# Editing a nanobody against an IS200/IS605 transposase

The starting design is a nanobody (VHH) modelled against a bacterial transposase of the IS200/IS605 family. Residues are numbered sequentially along each chain, not by an antibody scheme.

Target: MAGHVYHELFVHLVWHTKQSEPMLAGELEPQVHDYLRRRCQMAKGLYIHAIDGTPTHVHLALNYEPWWAVSEIVKDLKGACSHDINAIAGQKVLEWQRGFGAVSFGKGNLGVVRKYIVSQKQHHAKGMLHERLERIAFDEENDGKELGQRTADTDAAGDSV

Starting nanobody: QVQLQESGGGLVQPGGSLRLSCTASESLSSFIVVGWYRQISGKERELVARILSFSGRADYSDSVKGRFTITRDNTKNTVYLQMNSLKRGDTAVYYCNAKGFPGVKAQQIWGQGTQVTVSS

Computed backbone of the complex, before any changes:
């Protein structure tokens, strides 16, 4: 399996469509979920356990090899998904909101986290939300902003990821 | 492996109509866009019409807008091209095409083509 290191690095990830618009509607939602699942399955060092969501956001549970940064996992999944879907559609049909939520959990809690994820639409419909797993840092862009990249080169009109 | 089968081509007079059908051997739900291309003799294959699977939005080339209509029947795994007010310049081999990610890589599937001839 993995190299010579024992690890239990489990994370729940959540991110939204741009402005939380319901872009993941109809057949696009399962197509996006299948894309993300398969990308994790083909990626070295990612092991997906659940994905589901609503038309406005997705939740994933995965474990990963220690050489991944969580932010790079999210960047790869979000960027590849929106790029490839839009390219095939020939127009922008999917755009993600900048930012994500990430919560680590112990292996013993995998079952609970998986059940929460696969019941996502039911939980949101009934207001039975896990506050910690739904949390997204909308202001996390401060880390990106403080790198000066947007101030230094530019205005962001289309080259951002 | 999904296969696409076109039907409905033939000979028609100018001003006439034809309806092309493209039936998939399996579900088209894993494909994001399905459409019709044509190859006019001596030219490159060009887009005619396409439909997004998840919204039903259709796009048309300028040369066929207002005359052709693409529709999808999800229960039959079939996409149709209704061609009205046909012109001699519409004479071509028409191909069905589906694009999506049935695996990780983008995949594009072509049908074998059906001949449409507009002639008096």
């Amino acid at each position: 399996m993995a190299g010579h290191v024992y690890h239990e690095l489990f994370v729940h990830l959540v991110w939204h469509t741009k402005q939380s618009e319901p872009m993941l509607a109809g057949e696009l939602e399962p197509q996006v979920h299948d894309y993300l699942r398969r990308r994790c399955q083909m990626a070295k060092g990612l092991y997906i356990h659940a994905i589901d969501g609503t038309p406005t956001h997705v939740h994933l549970a995965l474990n990963y090899e220690p050489w991944w940064a969580v932010s790079e996992i999210v960047k790869d999944l979000k960027g590849a998904c929106s790029h490839d879907i839009n390219a095939i559609a020939g127009q922008k049909v999917l755009e993600w909101q900048r930012g994500f939520g990430a919560v680590s959990f112990g292996k013993g809690n995998l079952g609970v986290v998986r059940k929460y994820i696969v019941s996502q639409k039911q939980h949101h419909a009934k207001g039975m939300l896990h506050e910690r797993l739904e949390r997204i840092a909308f202001d996390e862009e401060n880390d990106g902003k403080e790198l000066g990249q947007r101030t230094a080169d530019t205005d962001a009109a289309g080259d951002s990821v | 492996q999904v296969q696409l089968q076109e039907s409905g081509g033939g000979l028609v007079q100018p001003g006439g109509s034809l309806r092309l059908s493209c039936t998939a051997s399996e579900s088209l739900s894993s494909f994001i866009v399905v459409g019709w291309y044509r190859q006019i003799s001596g030219k490159e294959r060009e887009l005619v019409a396409r439909i997004l699977s998840f919204s039903g939005r259709a796009d048309y080339s300028d040369s066929v807008k207002g005359r052709f209509t693409i529709t999808r029947d999800n229960t039959k795994n079939t996409v149709y091209l209704q061609m009205n007010s046909l012109k001699r310049g519409d004479t071509a081999v028409y191909y069905c095409n589906a694009k999506g990610f049935p695996g990780v890589k983008a995949q594009q599937i072509w049908g074998q083509g059906t001949q449409v001839t507009v002639s008096s």

The nanobody sits on a mostly helical surface. In CDR1, Ile32 and Val33 rest against the target's Ile88, while the backbone of Ser29 and Phe31 hydrogen-bonds to target Gln31. CDR2 reaches a neighboring loop, where Phe54 meets target Val93 and Arg57 bonds to target Gln91. CDR3 lies along the target's Tyr35, Arg38, Met42 and Ile88.

Every structure and outcome here is computed, and none was measured in a laboratory. Each variant is compared with its parent, the best design up to that point.

## F101D

F101D is predicted to be unfavorable for binding. In the parent, CDR3's Phe101 lies against the target's Tyr35, Asp84, Ile85 and Ile88, and bonds through the backbone to target Arg38. The variant cannot be placed reliably. Aspartate probably covers too little of this largely nonpolar patch and brings a like charge near Asp84. Phe101 stays.

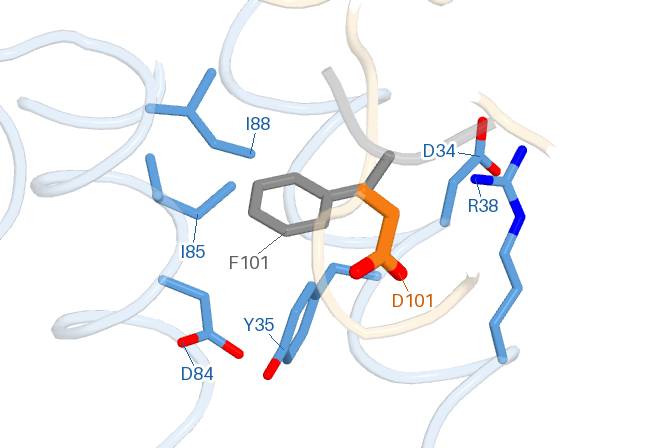
F101D beside target Tyr35, Arg38, Asp84, Ile85 and Ile88, with the old side chain gray, the new one orange and target residues blue. These views use one predicted model apiece and draw its polar contacts as dashes; only those that persist from model to model count as bonds in the text.

## F54M

With F54M, the parent is expected to remain the better binder. Phe54 in CDR2 contacts the target's Glu27, Leu28 and Val93, whereas the methionine variant has no dependable placement. Both side chains are hydrophobic, so the flat, rigid shape of the ring may matter.

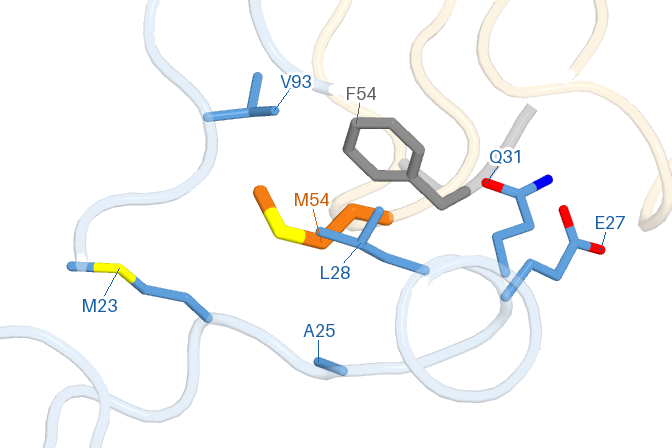
F54M with target Met23, Ala25, Glu27, Leu28, Gln31 and Val93.

## R57W

Between the parent and the R57W variant, the better predicted binder is the parent. Its CDR2 residue Arg57 both leans on target Gln91 and hydrogen-bonds to it. With tryptophan, the docking becomes uncertain, perhaps because a stiff ring cannot reach that partner as a long, flexible donor can.

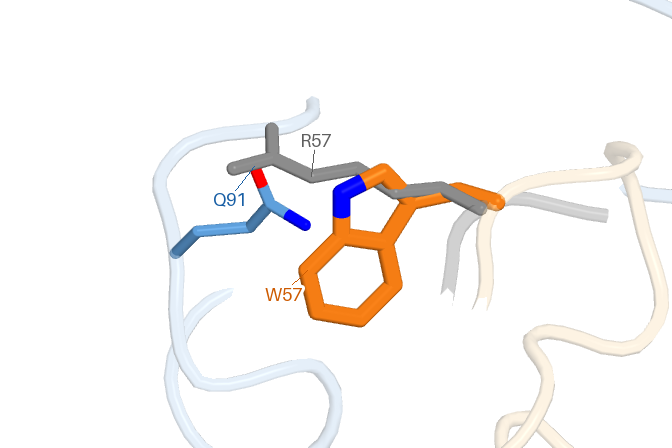
R57W with target Gln91.

## V33I, R57K and F101L

Together, V33I, R57K and F101L improve predicted binding. The longer Ile33 in CDR1 touches target Ala89 as well as Ile88, and Lys57 keeps the hydrogen bond to target Gln91. Leu101 covers the patch that phenylalanine did and adds target Gln31, while the nanobody's Gly103 now makes a backbone bond to target Arg38.

The nanobody also loses Arg50's bond to target Ala89, Ser53's bond to target Gln31 and Arg72's salt bridge to target Glu27. Better nonpolar fit may outweigh these losses, but no single edit can be credited. All three carry forward in the new parent.

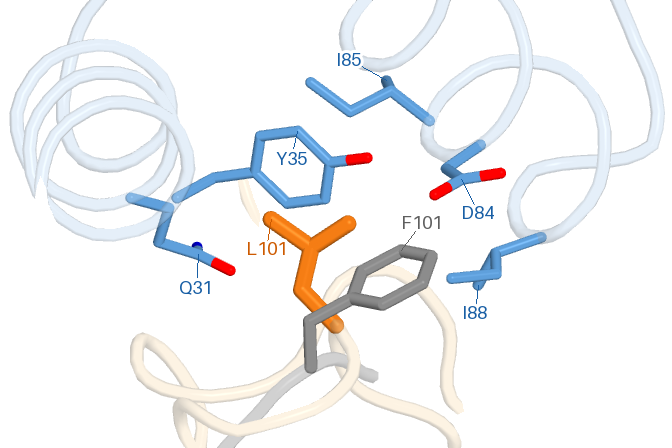
F101L with target Gln31, Tyr35, Asp84, Ile85 and Ile88.

## L101R

L101R is predicted to be strongly unfavorable for binding. Leucine's contacts give way to an unsettled complex. Although arginine could in principle pair with target Asp84, burying its charge beside target Ile85 and Ile88 is probably too costly.

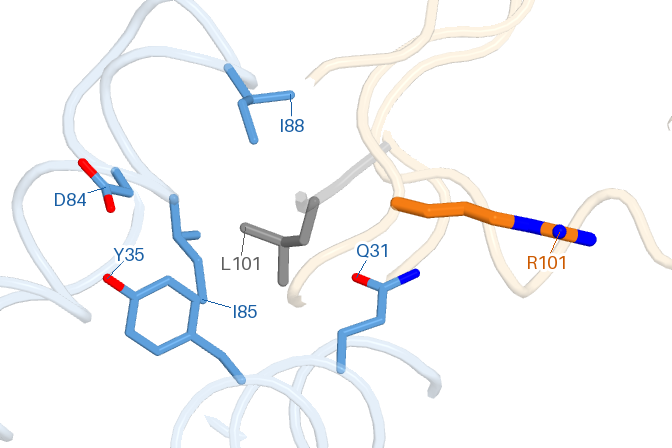
L101R with target Gln31, Tyr35, Asp84, Ile85 and Ile88.

## F31N, K57Q and L101I

If F31N, K57Q and L101I go ahead, the parent is expected to be much the better binder. In the parent, CDR1's Phe31 only brushes target Gln31, Lys57 bonds to target Gln91, and Leu101 fills its helical patch. The variant finds no reliable position. It loses a ring and a charge and shifts the branch point at 101, and these effects cannot be separated.

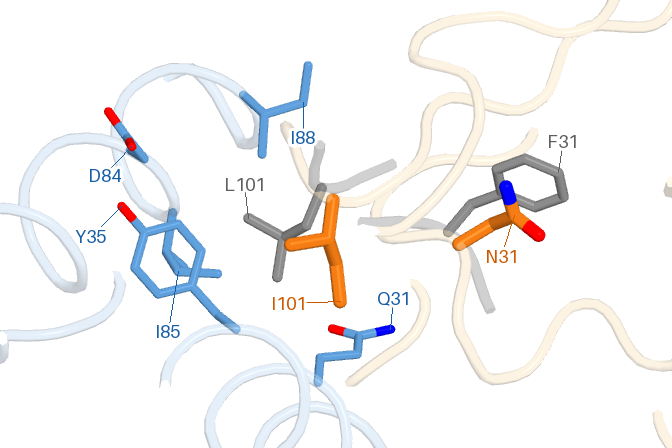
L101I and F31N with target Gln31, Tyr35, Asp84, Ile85 and Ile88.

## L52Y

Of the parent and the L52Y variant, the parent is the better predicted binder by far. Leu52 in CDR2 sits against the target's small Ala89, and the tyrosine variant cannot be docked with certainty. There may be too little room for a ring.

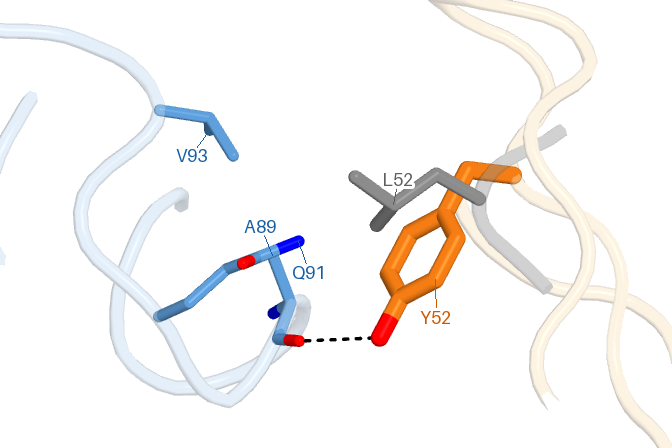
L52Y with target Ala89, Gln91 and Val93.

## F31T, I32T and K57H

The combination of F31T, I32T and K57H sharply reduces predicted binding, leaving no trustworthy arrangement. Threonine offers less nonpolar surface than Ile32 presents to target Ile88 and Ala89, and histidine is shorter than the lysine that reaches target Gln91. Phe31 has little direct contact but could support its loop. Any of the three edits might be responsible.

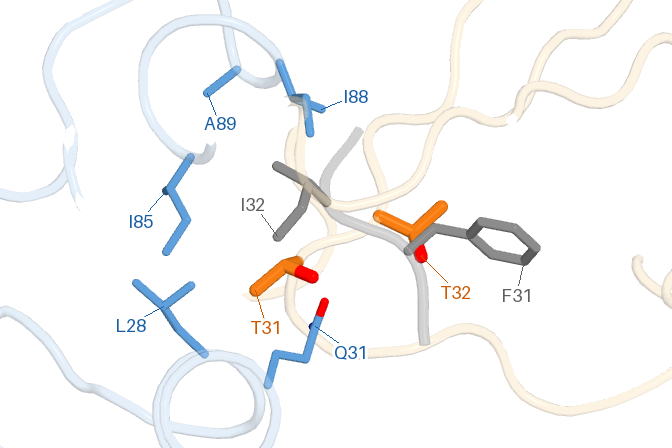
I32T and F31T, with the variant laid onto the parent's pose, beside target Leu28, Gln31, Ile85, Ile88 and Ala89.

## L101Y

L101Y is predicted to be very unfavorable for binding. The complex is poorly defined without leucine against target Tyr35, Ile85 and Ile88. Phenylalanine docks here in the starting design, so a ring alone is an unlikely cause. The hydroxyl may fit badly, or this parent may leave less space.

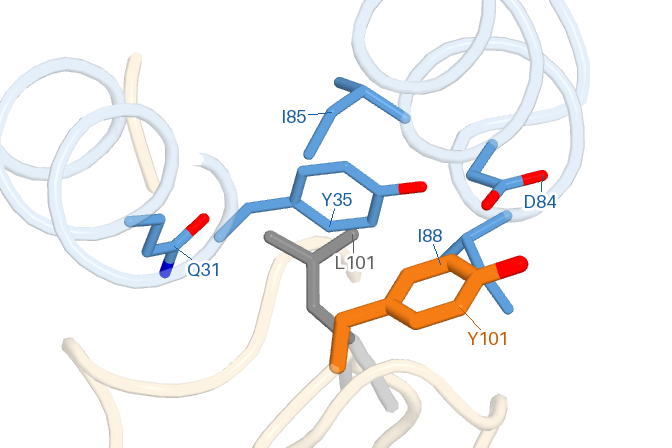
L101Y with target Gln31, Tyr35, Asp84, Ile85 and Ile88.

## L101G

With L101G, the parent is expected to stay far ahead as a binder. Glycine removes the side chain that fills this patch, and no stable placement emerges. The likely costs are lost hydrophobic contact and a floppier CDR3.

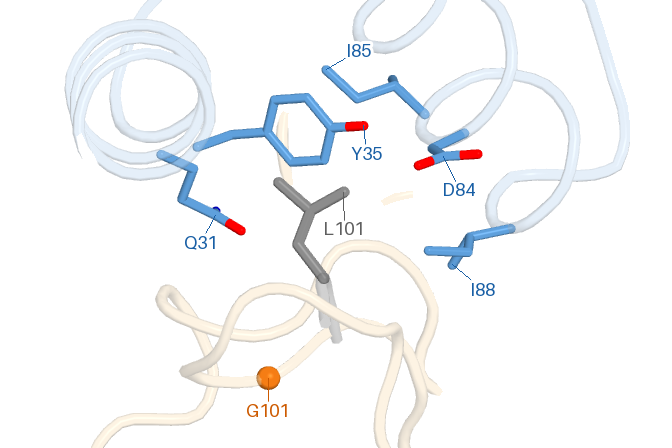
L101G, with the variant laid onto the parent's pose, beside target Gln31, Tyr35, Asp84, Ile85 and Ile88.

## F54Y

Between the parent and the F54Y variant, the better predicted binder is the parent. Phe54 here rests on target Leu28 and Val93, and adding a hydroxyl leaves the docking in doubt. Taken with F54M, this suggests that the site prefers a ring that is wholly nonpolar.

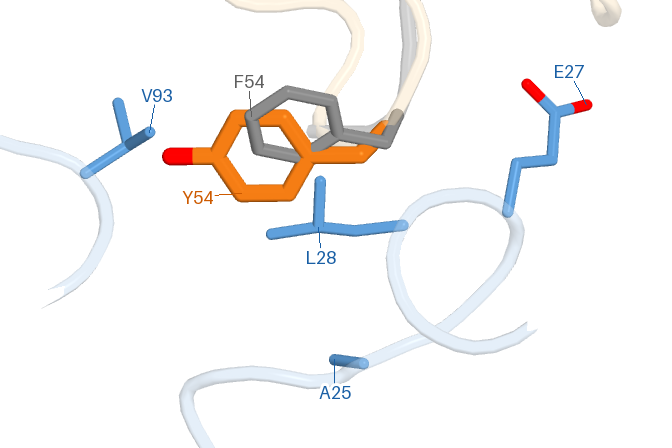
F54Y with target Ala25, Glu27, Leu28 and Val93.

## I33H

I33H greatly reduces predicted binding. Ile33 touches target Ile88 and Ala89, whereas the histidine variant has no convincing placement. Valine and isoleucine both dock, so a polar ring probably suits this surface less than a branched hydrocarbon does. The parent is unchanged.

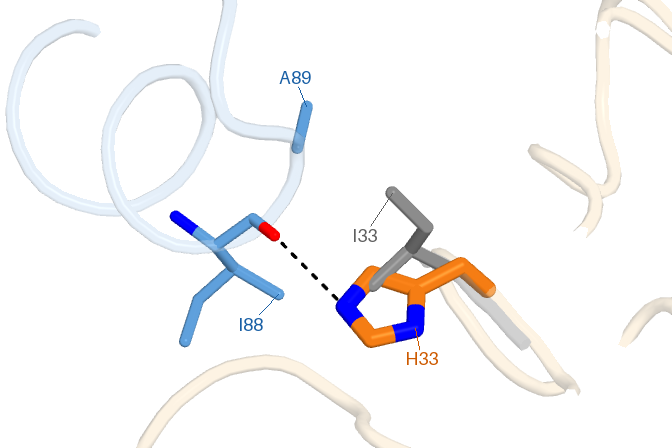
I33H with target Ile88 and Ala89.

## P102D

P102D is predicted to be strongly favorable for binding. In the parent, CDR3's Pro102 just grazes target Ile88, and Asp102 makes no lasting contact at all.

The changes appear elsewhere. The nanobody's Ile32 gains target Ile85, Val104 gains target Arg38, and Leu52 trades target Ala89 for Gln91. Leu101 loses target Gln31, and Gly103 loses its bond to target Arg38. Removing proline's backbone constraint may let the loop reseat, though the contacts do not explain so large a gain. This variant becomes the parent.

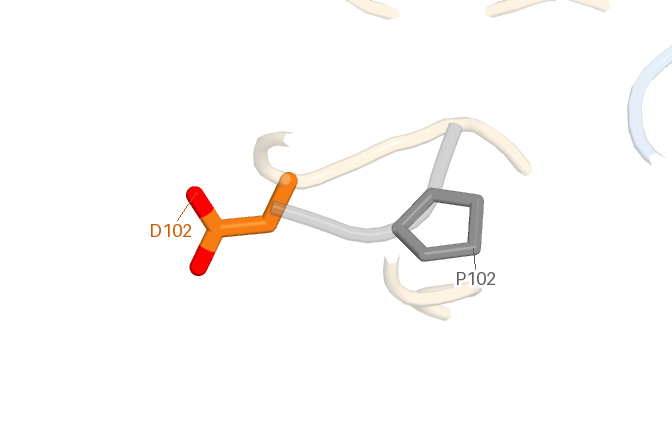
P102D, with the old binder laid onto the new pose and no target residue close enough to be drawn.

## S53G

With S53G, the variant is expected to roughly match the parent as a binder. Serine and glycine at this CDR2 position both skim target Glu27, so the hydroxyl seems to add little. Ser53 is kept.

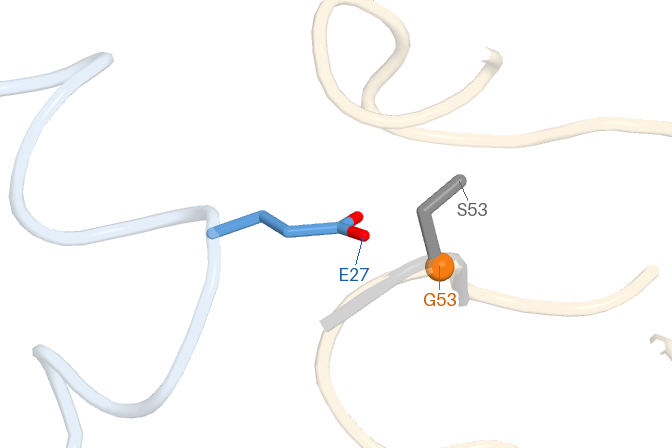
S53G with target Glu27.

## S53L

Of the parent and the S53L variant, the better predicted binder is the variant. Leucine, like serine, makes only glancing contact with target Glu27. Its neighbor Phe54 gains target Ala25, while the nanobody's Ser29 loses contact with target Glu27 and Leu101 with target Ile85. The benefit may be indirect, through the seating of CDR2. Leu53 carries forward.

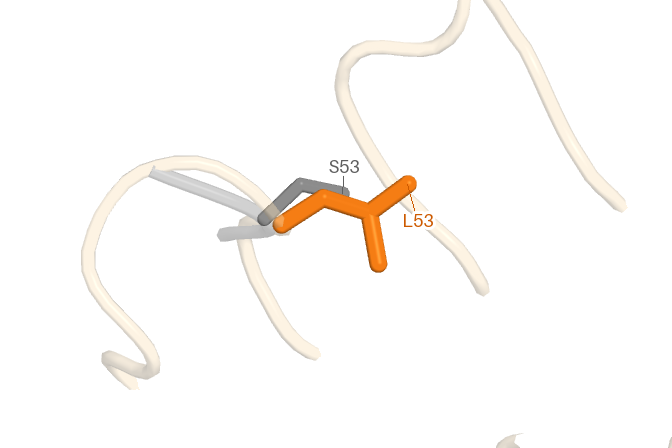
S53L, with no target residue close enough to be drawn.

## S29N

S29N does essentially nothing to predicted binding. Serine and asparagine at this CDR1 position make the same backbone hydrogen bond to target Gln31, which plausibly explains the tolerance. Ser29 stays.

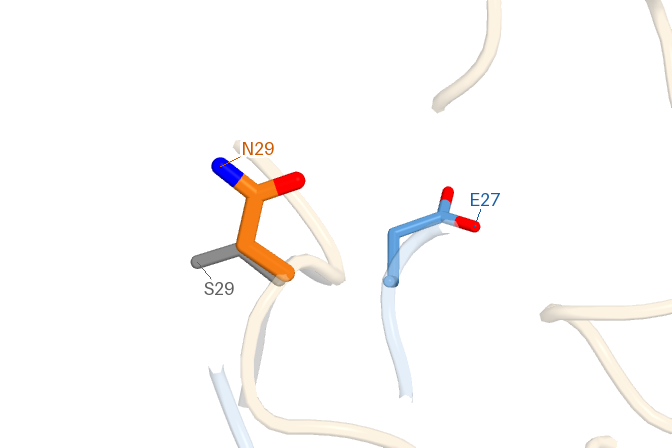
S29N with target Glu27.

## The final design

The best design carries V33I, S53L, R57K, F101L and P102D. Its modelled interface is well defined, and its predicted binding is far better than that of the start.

Final nanobody: QVQLQESGGGLVQPGGSLRLSCTASESLSSFIIVGWYRQISGKERELVARILLFSGKADYSDSVKGRFTITRDNTKNTVYLQMNSLKRGDTAVYYCNAKGLDGVKAQQIWGQGTQVTVSS

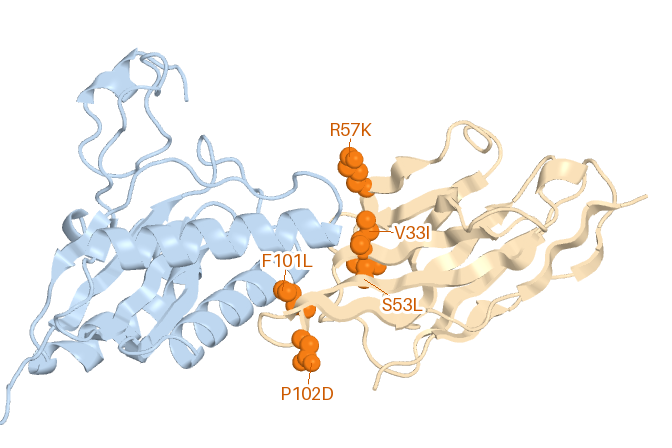
The whole final complex, with the target pale blue, the nanobody pale orange and side chains that differ from the start as orange spheres.

## What this target wants

The predictions favor nonpolar cover for the target's Tyr35, Ile85, Ile88 and Ala89, supplied by the nanobody's Ile32, Ile33, Leu101 and Ala106. Val104 extends that cover toward target Arg38, Arg39 and Met42. In CDR2, they favor phenylalanine at 54, against target Leu28 and Val93, and leucine at 52, against target Gln91 and Val93.

Polar links complete the modelled interface. A long donor at 57, lysine in the final design, reaches target Gln91. The CDR1 backbone bonds to target Gln31, Arg50 bonds to the backbone of target Gly90, and the framework's Arg72 pairs with target Glu27. Aspartate at 102 and leucine at 53 are also favored despite little direct contact, possibly because they shape their loops.

The predictions argue against a charge, tyrosine or glycine at 101, histidine at 33, tyrosine at 52, methionine or tyrosine at 54, and tryptophan at 57.